# Fitting a nanobody to an aromatic and acidic surface

A surface that mixes aromatic rings with carboxylates poses a chemical problem. Covering the rings releases water and offers close packing, but covering the acids costs them their hydration unless the binder supplies polar partners. The site on this target, a bacterial rhodanese-related sulfurtransferase, presents both across its strands and neighboring loops.

The target sequence, which may be one domain of the protein: MDILIWLENWFLQNCDNDWEHSYGLRIATLDNPGWSVEISLNETNLEEKEYPKTIIERSNNDWIHCFVEENTFKGYGGPNNLREILEIFKNWASIHA

The starting nanobody (VHH): DVQLVESGGGLVQPGGSLRLSCAASGFTSEDYAEGWFRQAPGKEREFIGSILVIVSRPFYAVSEKGRFTISRDNSKNTLYLQMNSLRPEDTAVYYCAAGDPTTLRTEADYWGQGTLVTVSS

Predicted complex (target, then binder):
């Protein structure tokens, strides 16, 4: 399944006419350059689930750091690492599905 | 409240080295970036580099060809700028700054007072 379609479906699964008004996800660029991905876990089945920190360093522009803090999945990476960050989230979410 | 305090500036001869420090306090999370800027007399403020604090990852925008190194000691909440092979054109007031990692280079939220570095014989 395409990662964007998977993410859309995951988002829709958490929509209950309340959650999507208070929480959600945010994808933004870092000015260094790279990507910041923040996905709220509040009131999802991932709330309070443990996530072992992920650190991958391959080169200056190919790197990923993912962790959970304040009930939020946080992924940071290089300019070409957005898909990989989202796939890391998908794999973790799928374990707890 | 957030405070950033620079130190380590001074007079140094060309070819010399200097390490600047920026002590940070008052932050309640690691979800921010810290950076170094400089402003030479009569010039616009110039971004040197930054560090994404939560992952301790430096980034450099200045074409100093590896003369400058940014590091952080998380146990002391202190950002460092190691400057080697200094030249007269490196003379400037050096600032540390902190803010949102998506906009730090253009829109830092907090600034230190600055520390003067003079490179002269």
């Amino acid at each position: 399944m395409d990662i964007l379609i998977w993410l859309e479906n995951w988002f829709l699964q958490n929509c209950d006419n309340d959650w999507e008004h208070s929480y959600g996800l945010r994808i933004a660029t870092l000015d260094n350059p790279g990507w910041s991905v923040e996905i709220s876990l509040n009131e999802t089945n991932l709330e309070e689930k443990e996530y072992p920190k992920t650190i991958i360093e391959r080169s200056n522009n190919d790197w990923i750091h993912c962790f959970v803090e304040e009930n939020t999945f946080k992924g940071y990476g290089g300019p070409n690492n957005l898909r990989e960050i989202l796939e890391i989230f998908k794999n973790w979410a799928s374990i707890h599905a | 409240d957030v405070q950033l305090v620079e130190s380590g500036g001074g007079l140094v001869q060309p070819g010399g080295s200097l390490r600047l420090s920026c002590a940070a306090s008052g932050f309640t999370s690691e979800d921010y970036a810290e950076g170094w800027f400089r402003q030479a007399p009569g010039k616009e403020r110039e971004f040197i580099g930054s560090i994404l604090v939560i992952v301790s990852r430096p980034f450099y925008a200045v074409s100093e060809k590896g003369r400058f190194t940014i590091s952080r000691d998380n146990s002391k909440n202190t950002l460092y700028l190691q400057m080697n092979s200094l030249r007269p054109e490196d003379t400037a007031v050096y600032y540390c700054a902190a803010g949102d990692p998506t906009t730090l280079r253009t829109e830092a939220d907090y600034w230190g007072q600055g520390t003067l570095v003079t490179v002269s014989s």

Numbering is sequential along each chain and follows no antibody scheme. All binding outcomes come from evaluating the interfaces of predicted structures, so nothing here is measured. A script chooses the replacements, and each variant is made from and compared with the current lead, the best design so far.

## The target's aromatic patch and Asp31 loop

The first variant combines I54L and V55S in CDR2 with T103Y and R105H in CDR3, and is predicted to be deleterious. In the starting design, binder Ile54 and Val55 cover a patch formed by target His65, Phe67 and Tyr76. Binder Arg105 rests against target Asp31 and hydrogen-bonds to it through the backbone, while Thr103 only grazes it. The variant has no reliable binding pose. Putting a small polar serine against rings may cost packing, but the replacements cannot be judged separately, and none is kept.

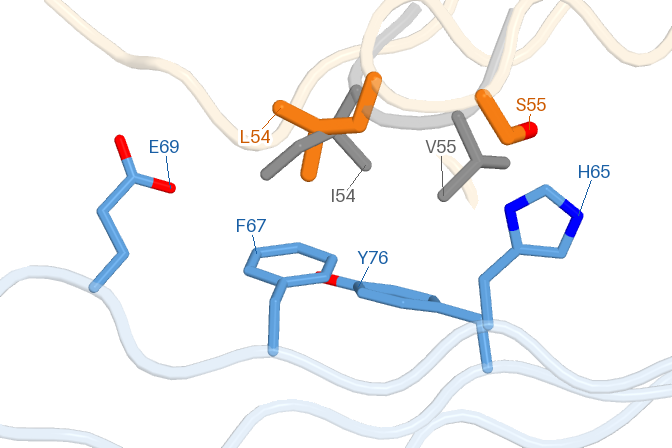
I54L and V55S overlaid on the earlier pose, with old side chains in gray, new ones in orange, and target His65, Phe67, Glu69 and Tyr76 in blue. Dashes in these pictures mark polar contacts in a single prediction; some don't hold up in repeat predictions, and the text doesn't count them.

With A33E in CDR1, predicted affinity increases. Binder Ala33 has no consistent contact, and the new glutamate lies close to target Asp31. Neighboring negative charges ordinarily repel, so this contact does not explain the gain. The variant becomes the current lead.

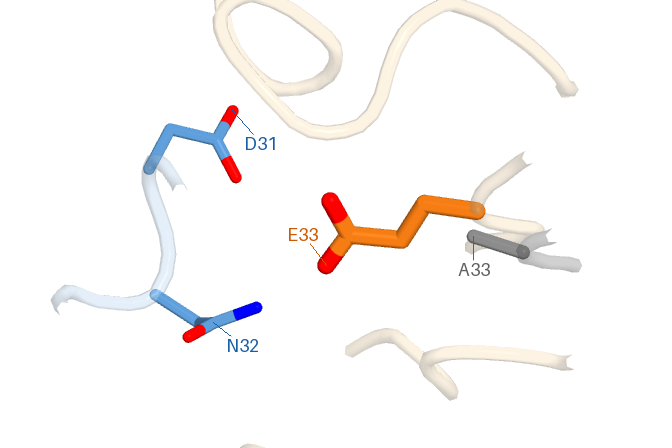
A33E with target Asp31 and Asn32.

## The target's Glu57 and Thr29

R57S in CDR2 is predicted to destabilize the complex severely. Binder Arg57 forms a salt bridge with target Glu57 and lies against target Trp63. Arginine suits this pairing because it carries a positive charge on a long side chain whose flat end can also pack against a ring. Serine has neither the charge nor the reach, which probably explains why the variant cannot be placed with confidence. Arginine stays.

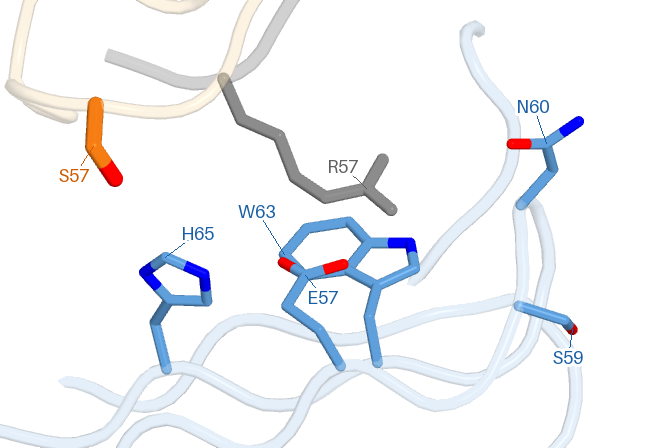
R57S overlaid on the earlier pose, with target Glu57, Asn60 and Trp63.

T102H in CDR3 is predicted to be neutral. Binder Thr102 only brushes target Thr29 and Asp31, whereas histidine lies against target Ala28 and Thr29 and hydrogen-bonds to both the backbone and side chain of Thr29. New hydrogen bonds replace bonds to water, so they may bring little net gain. The current lead retains threonine.

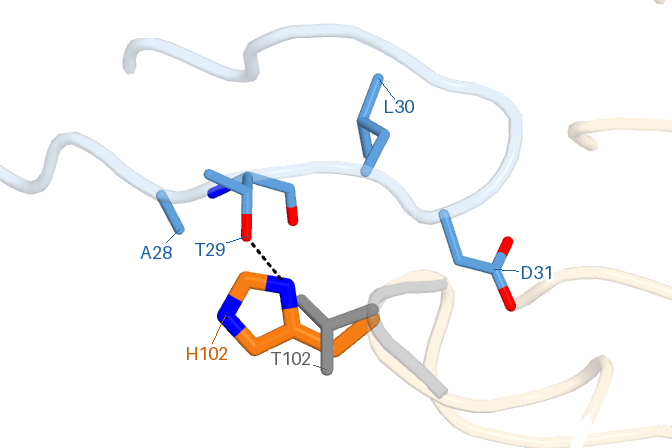
T102H with target Ala28, Thr29, Leu30 and Asp31.

## CDR2 across the target's Trp63 and Phe67

The CDR2 pair I54L and F59N is disfavored by the calculation. In the current lead, Ile54 sits against target Phe67 and Tyr76, and Phe59 against target Asn32 and Trp63. Leucine moves a branch point, while asparagine exchanges a broad ring for a small amide. Either could loosen the fit, but no dependable pose shows how, and both are discarded.

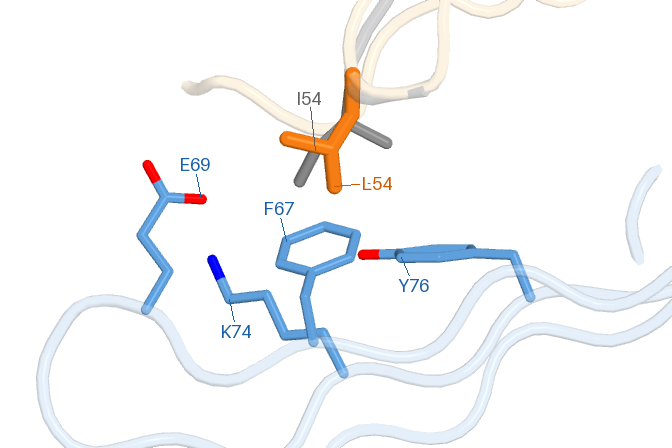
I54L overlaid on the earlier pose, with target Phe67, Glu69, Lys74 and Tyr76.

Predicted affinity decreases sharply when D31H in CDR1, R57V in CDR2, and T102K and L104Y in CDR3 arrive together. Binder Asp31 lies near target Glu38, so removing its charge might ease repulsion, but valine cannot supply the salt bridge of binder Arg57. The CDR3 replacements alter the lightly engaged Thr102 and also Leu104, whose backbone bonds to target Asp31. No credible pose emerges. Losing arginine could account for the result, and the whole set is dropped.

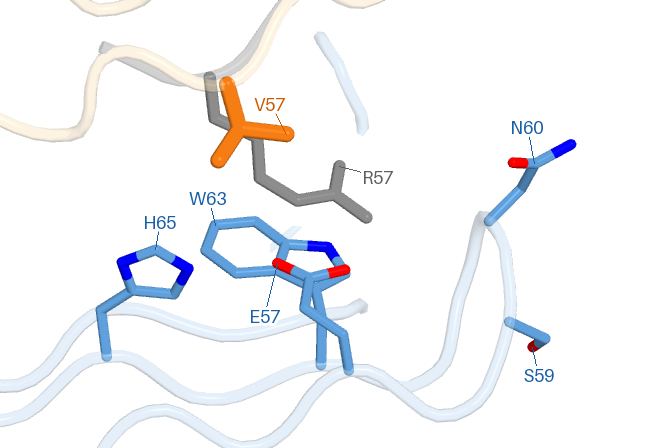
R57V overlaid on the earlier pose, with target Glu57, Asn60 and Trp63.

On its own, F59L is computed to be unfavorable. It removes the binder ring that meets target Asn32 and Trp63, and leaves the pose uncertain. Since leucine is also hydrophobic, the result suggests that this position needs the size or flat face of phenylalanine, which is retained.

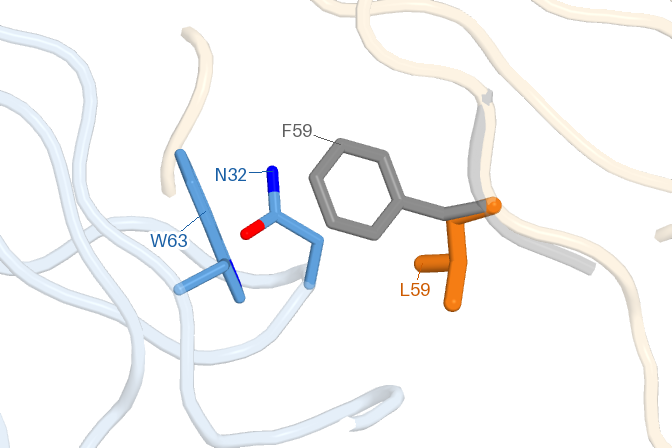
F59L overlaid on the earlier pose, with target Asn32 and Trp63.

F59I is predicted to destabilize the complex. Isoleucine branches close to the backbone and probably cannot reproduce the ring's contact with target Asn32 and Trp63, although its own contacts cannot be assigned. Neither aliphatic isomer stands in for binder Phe59, and the current lead is unchanged.

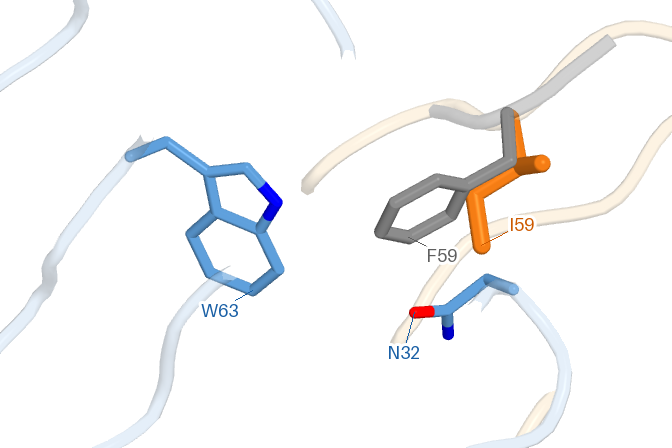
F59I overlaid on the earlier pose, with target Asn32 and Trp63.

R57I is strongly disfavored by the calculation. Isoleucine could in principle offer nonpolar surface to target Trp63, but it has no charge to pair with target Glu57, and the model finds no convincing placement. A hydrophobic side chain thus appears no more able than a small polar one to replace binder Arg57, which stays.

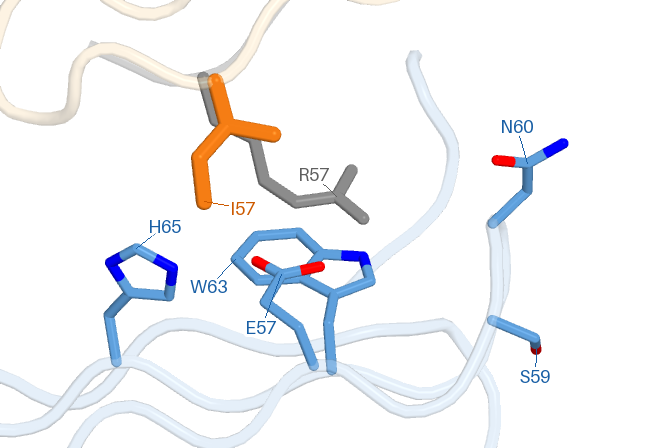
R57I overlaid on the earlier pose, with target Glu57, Trp63 and His65.

## The CDR3 backbone and the CDR2 side chains

A variant carrying S56D in CDR2 and L104P, R105P and A108M in CDR3 is predicted to be highly deleterious. Binder Ser56 and Ala108 have no lasting contact, but the backbones of Leu104 and Arg105 both hydrogen-bond to target Asp31. Proline lacks an amide hydrogen and restricts backbone geometry, so it can disrupt even a contact that uses no binder side chain. That explanation remains an inference, since the pose is unresolved and the prolines are not tested alone. The variant is set aside.

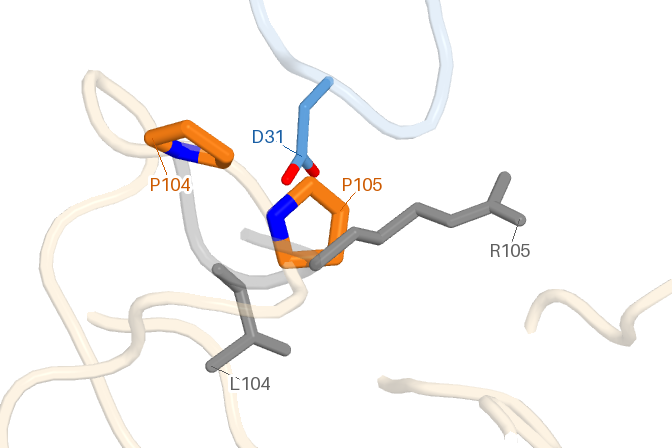
R105P and L104P overlaid on the earlier pose, with target Asp31.

With F59H in CDR2 and T103Y in CDR3, predicted affinity decreases. Histidine offers target Asn32 and Trp63 a smaller, more polar ring than phenylalanine, while tyrosine adds bulk where binder Thr103 hardly reaches target Asp31. There is no trustworthy pose, but the single replacements of Phe59 make its loss a plausible cause. Neither change is kept.

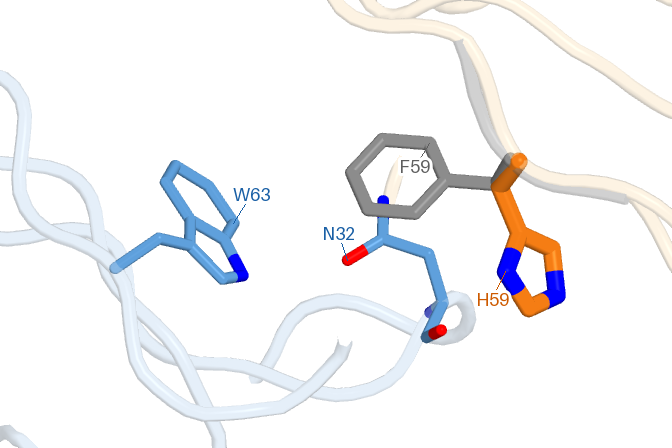
F59H overlaid on the earlier pose, with target Asn32 and Trp63.

Together, R57Y and F59V are computed to be very unfavorable. Both original binder residues touch target Trp63, so the pair disturbs a shared packing site. Tyrosine is large but cannot form the salt bridge to target Glu57, and valine is much smaller than the ring it replaces. The variant lacks a reliable pose and is dropped.

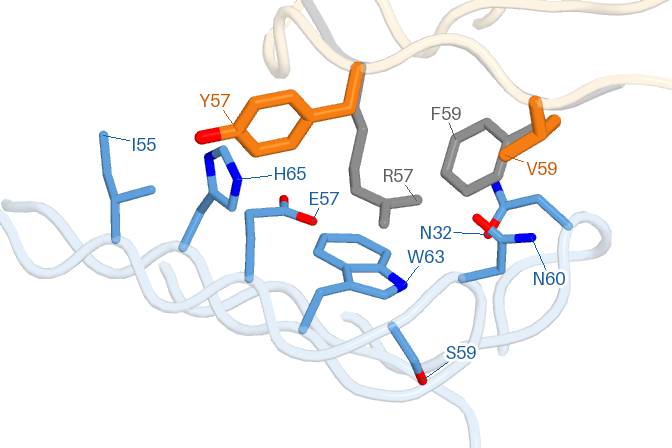
R57Y and F59V overlaid on the earlier pose, with target Asn32, Glu57 and Trp63.

The single CDR2 replacement I54Y is predicted to be deleterious. Binder Ile54 fits against target Phe67 and Tyr76, whereas the tyrosine's contacts are uncertain. An aromatic patch does not necessarily call for another ring, and tyrosine may be too long or too polar for this spot. Isoleucine remains.

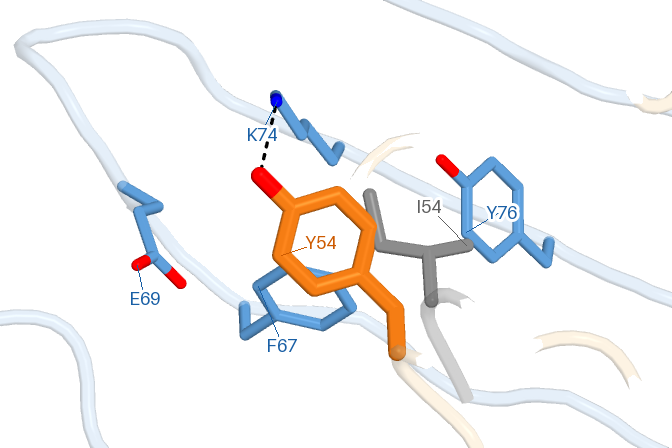
I54Y with target Phe67, Glu69, Lys74 and Tyr76.

Combining D31N, R57G, F59I and T103G across the three CDRs is predicted to destabilize the complex greatly. Asparagine removes the binder's negative charge near target Glu38, and glycine at 103 gives up a marginal contact with target Asp31. The likelier causes are the losses of binder Arg57 and Phe59 around target Trp63, since both positions are sensitive to single replacements. No clear binding arrangement emerges, and nothing carries forward.

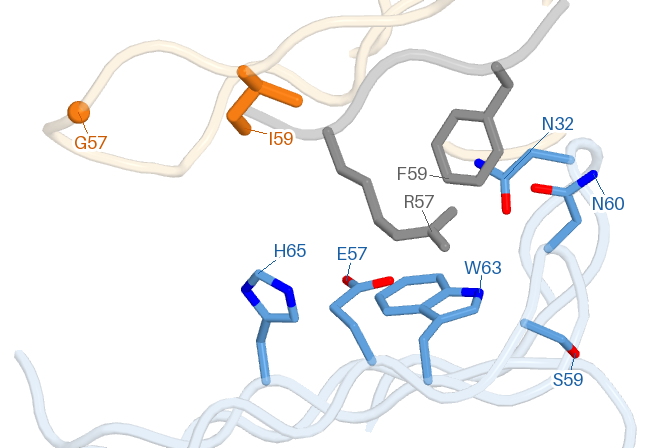
R57G and F59I overlaid on the earlier pose, with target Asn32, Glu57 and Trp63.

L52E and F59H in CDR2, joined by T102F and L104I in CDR3, are heavily disfavored by the calculation. Binder Leu52 skims target Leu30, Asn32, Trp63 and Tyr76, so glutamate would bring a charge into largely nonpolar surroundings. The variant also gives up Phe59, adds bulk near target Thr29, and changes the branching beside a backbone bond to target Asp31. With the pose in doubt and the changes made together, their shares are unknown. The current lead stands.

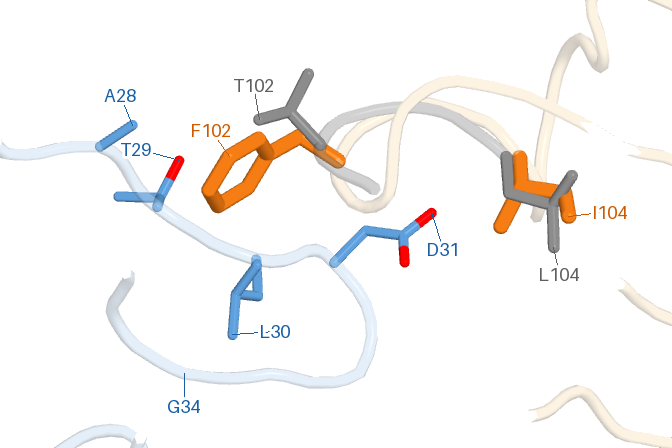
T102F and L104I overlaid on the earlier pose, with target Thr29, Leu30 and Asp31.

## The strand surface around the target's His65

V55I in CDR2 is predicted to be beneficial. Binder Val55 already contacts target His65, Phe67 and Tyr76, and isoleucine keeps those partners while also reaching Trp63. It preserves valine's branching and adds a single carbon, which probably fills space against the rings without disturbing the fit. This variant, carrying A33E and V55I, becomes the current lead.

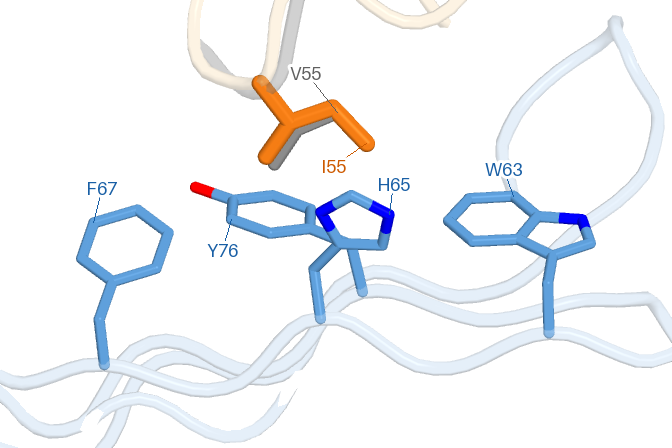
V55I with target Trp63, His65, Phe67 and Tyr76.

For E33Y in CDR1, R57V in CDR2, and P101L and T103H in CDR3, predicted affinity decreases steeply. In the current lead, Glu33 hydrogen-bonds to target Asn32, Pro101 makes a backbone-to-backbone hydrogen bond with target Asp31, and Thr103 lightly touches that aspartate. All of these could be disturbed, and the salt bridge to target Glu57 becomes impossible. The variant cannot be positioned reliably and is discarded, its large drop matching every other removal of binder Arg57.

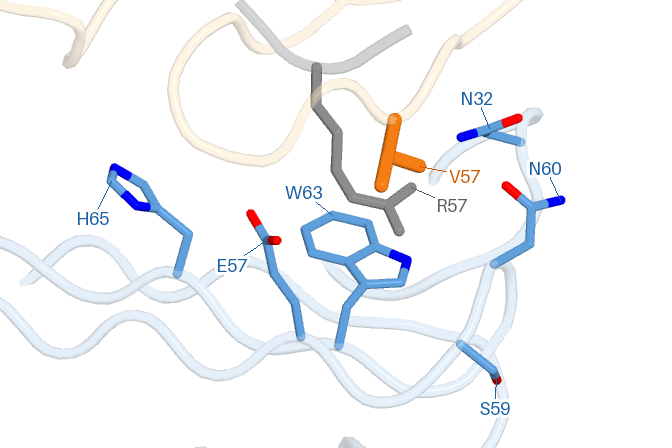
R57V with target Asn32, Glu57, Trp63 and His65.

## CDR3 along the target's Thr29 to Asn32

T102H and A108P, both in CDR3, are predicted to stabilize the complex. Histidine replaces threonine's glancing contacts with a hydrogen bond to the backbone of target Thr29. Binder position 108 has no persistent contact before or after, and binder Glu33 loses its bond to target Asn32. Because T102H alone is computed to be neutral in an earlier lead, histidine cannot simply take the credit. Proline may help shape the loop, or the changed background may matter. Both replacements join the current lead.

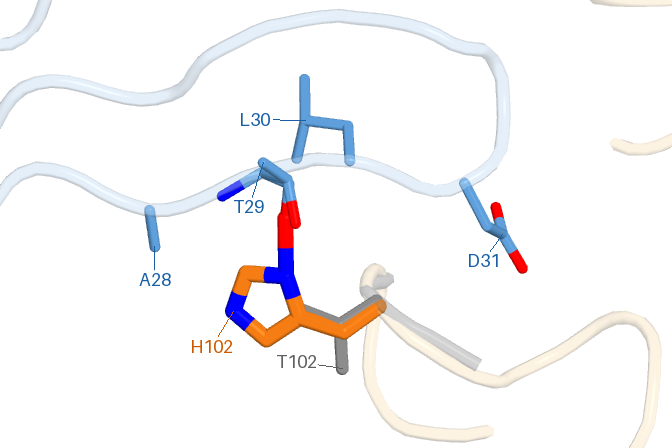
T102H with target Ala28, Thr29, Leu30 and Asp31.

Y32R in CDR1 with D100S, L104F and T106A in CDR3 is favored by the calculation. Binder positions 32, 100 and 106 make no regular target contact in either form, and Phe104 keeps leucine's backbone bond to target Asp31. Elsewhere, binder Glu33 regains its bond to target Asn32, and binder Pro101 settles against target Leu30. The loops may adjust, or the more positive net charge may suit an acidic site, but no replacement is isolated. All four are kept.

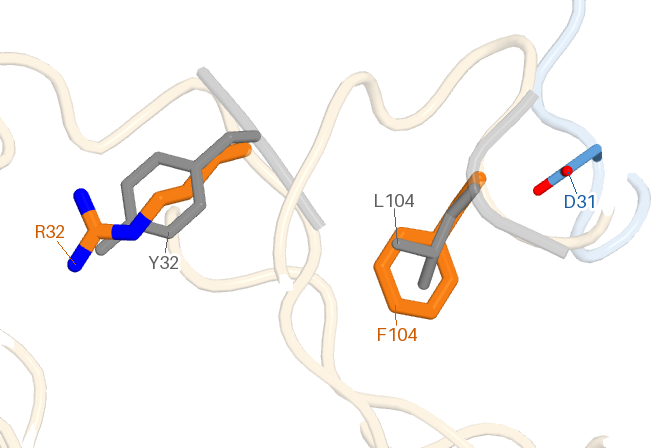
L104F and Y32R with target Asp31.

## The whole interface

The best design carries Y32R, A33E, V55I, D100S, T102H, L104F, T106A and A108P. It is computed to be far more favorable than the start, although confidence in its predicted interface is only moderate.

Its sequence: DVQLVESGGGLVQPGGSLRLSCAASGFTSEDREEGWFRQAPGKEREFIGSILVIISRPFYAVSEKGRFTISRDNSKNTLYLQMNSLRPEDTAVYYCAAGSPHTFRAEPDYWGQGTLVTVSS

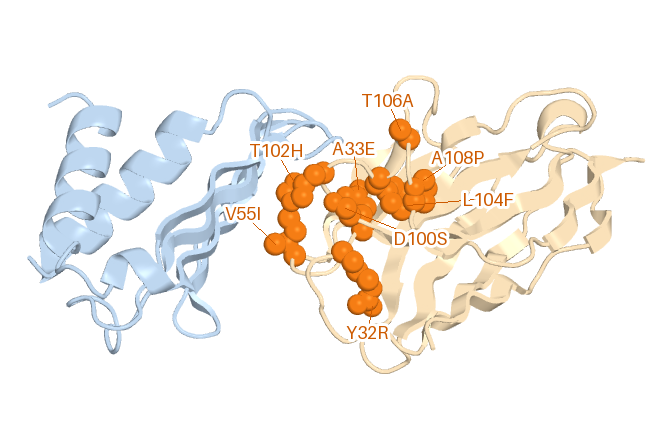
The final complex, with the target in pale blue, the binder in pale orange, and side chains that differ from the start as orange spheres.

The predictions favor a binder whose CDR2 covers the target's aromatic strands with closely fitted side chains. They prefer arginine at 57 to pair with target Glu57 and lie against Trp63, and phenylalanine at 59 to meet target Asn32 and Trp63. They also prefer isoleucine at both 54 and 55 over target Phe67 and Tyr76, with Ile55 extending to His65 and Trp63.

In CDR3, the favored arrangement holds target Asp31 through the backbones of binder residues 101, 104 and 105, with either leucine or phenylalanine supporting the bond at 104. Binder Pro101 also covers target Leu30, and His102 bonds to the backbone of target Thr29. In CDR1, glutamate is favored at 33, where it can bond to target Asn32 despite the nearby negative charge.

The calculations argue most consistently against removing binder Arg57. They also disfavor aliphatic or smaller polar residues at 59 and tyrosine at 54. On the weaker evidence of combined replacements, they suggest avoiding serine at 55, glutamate at 52, and proline at 104 and 105.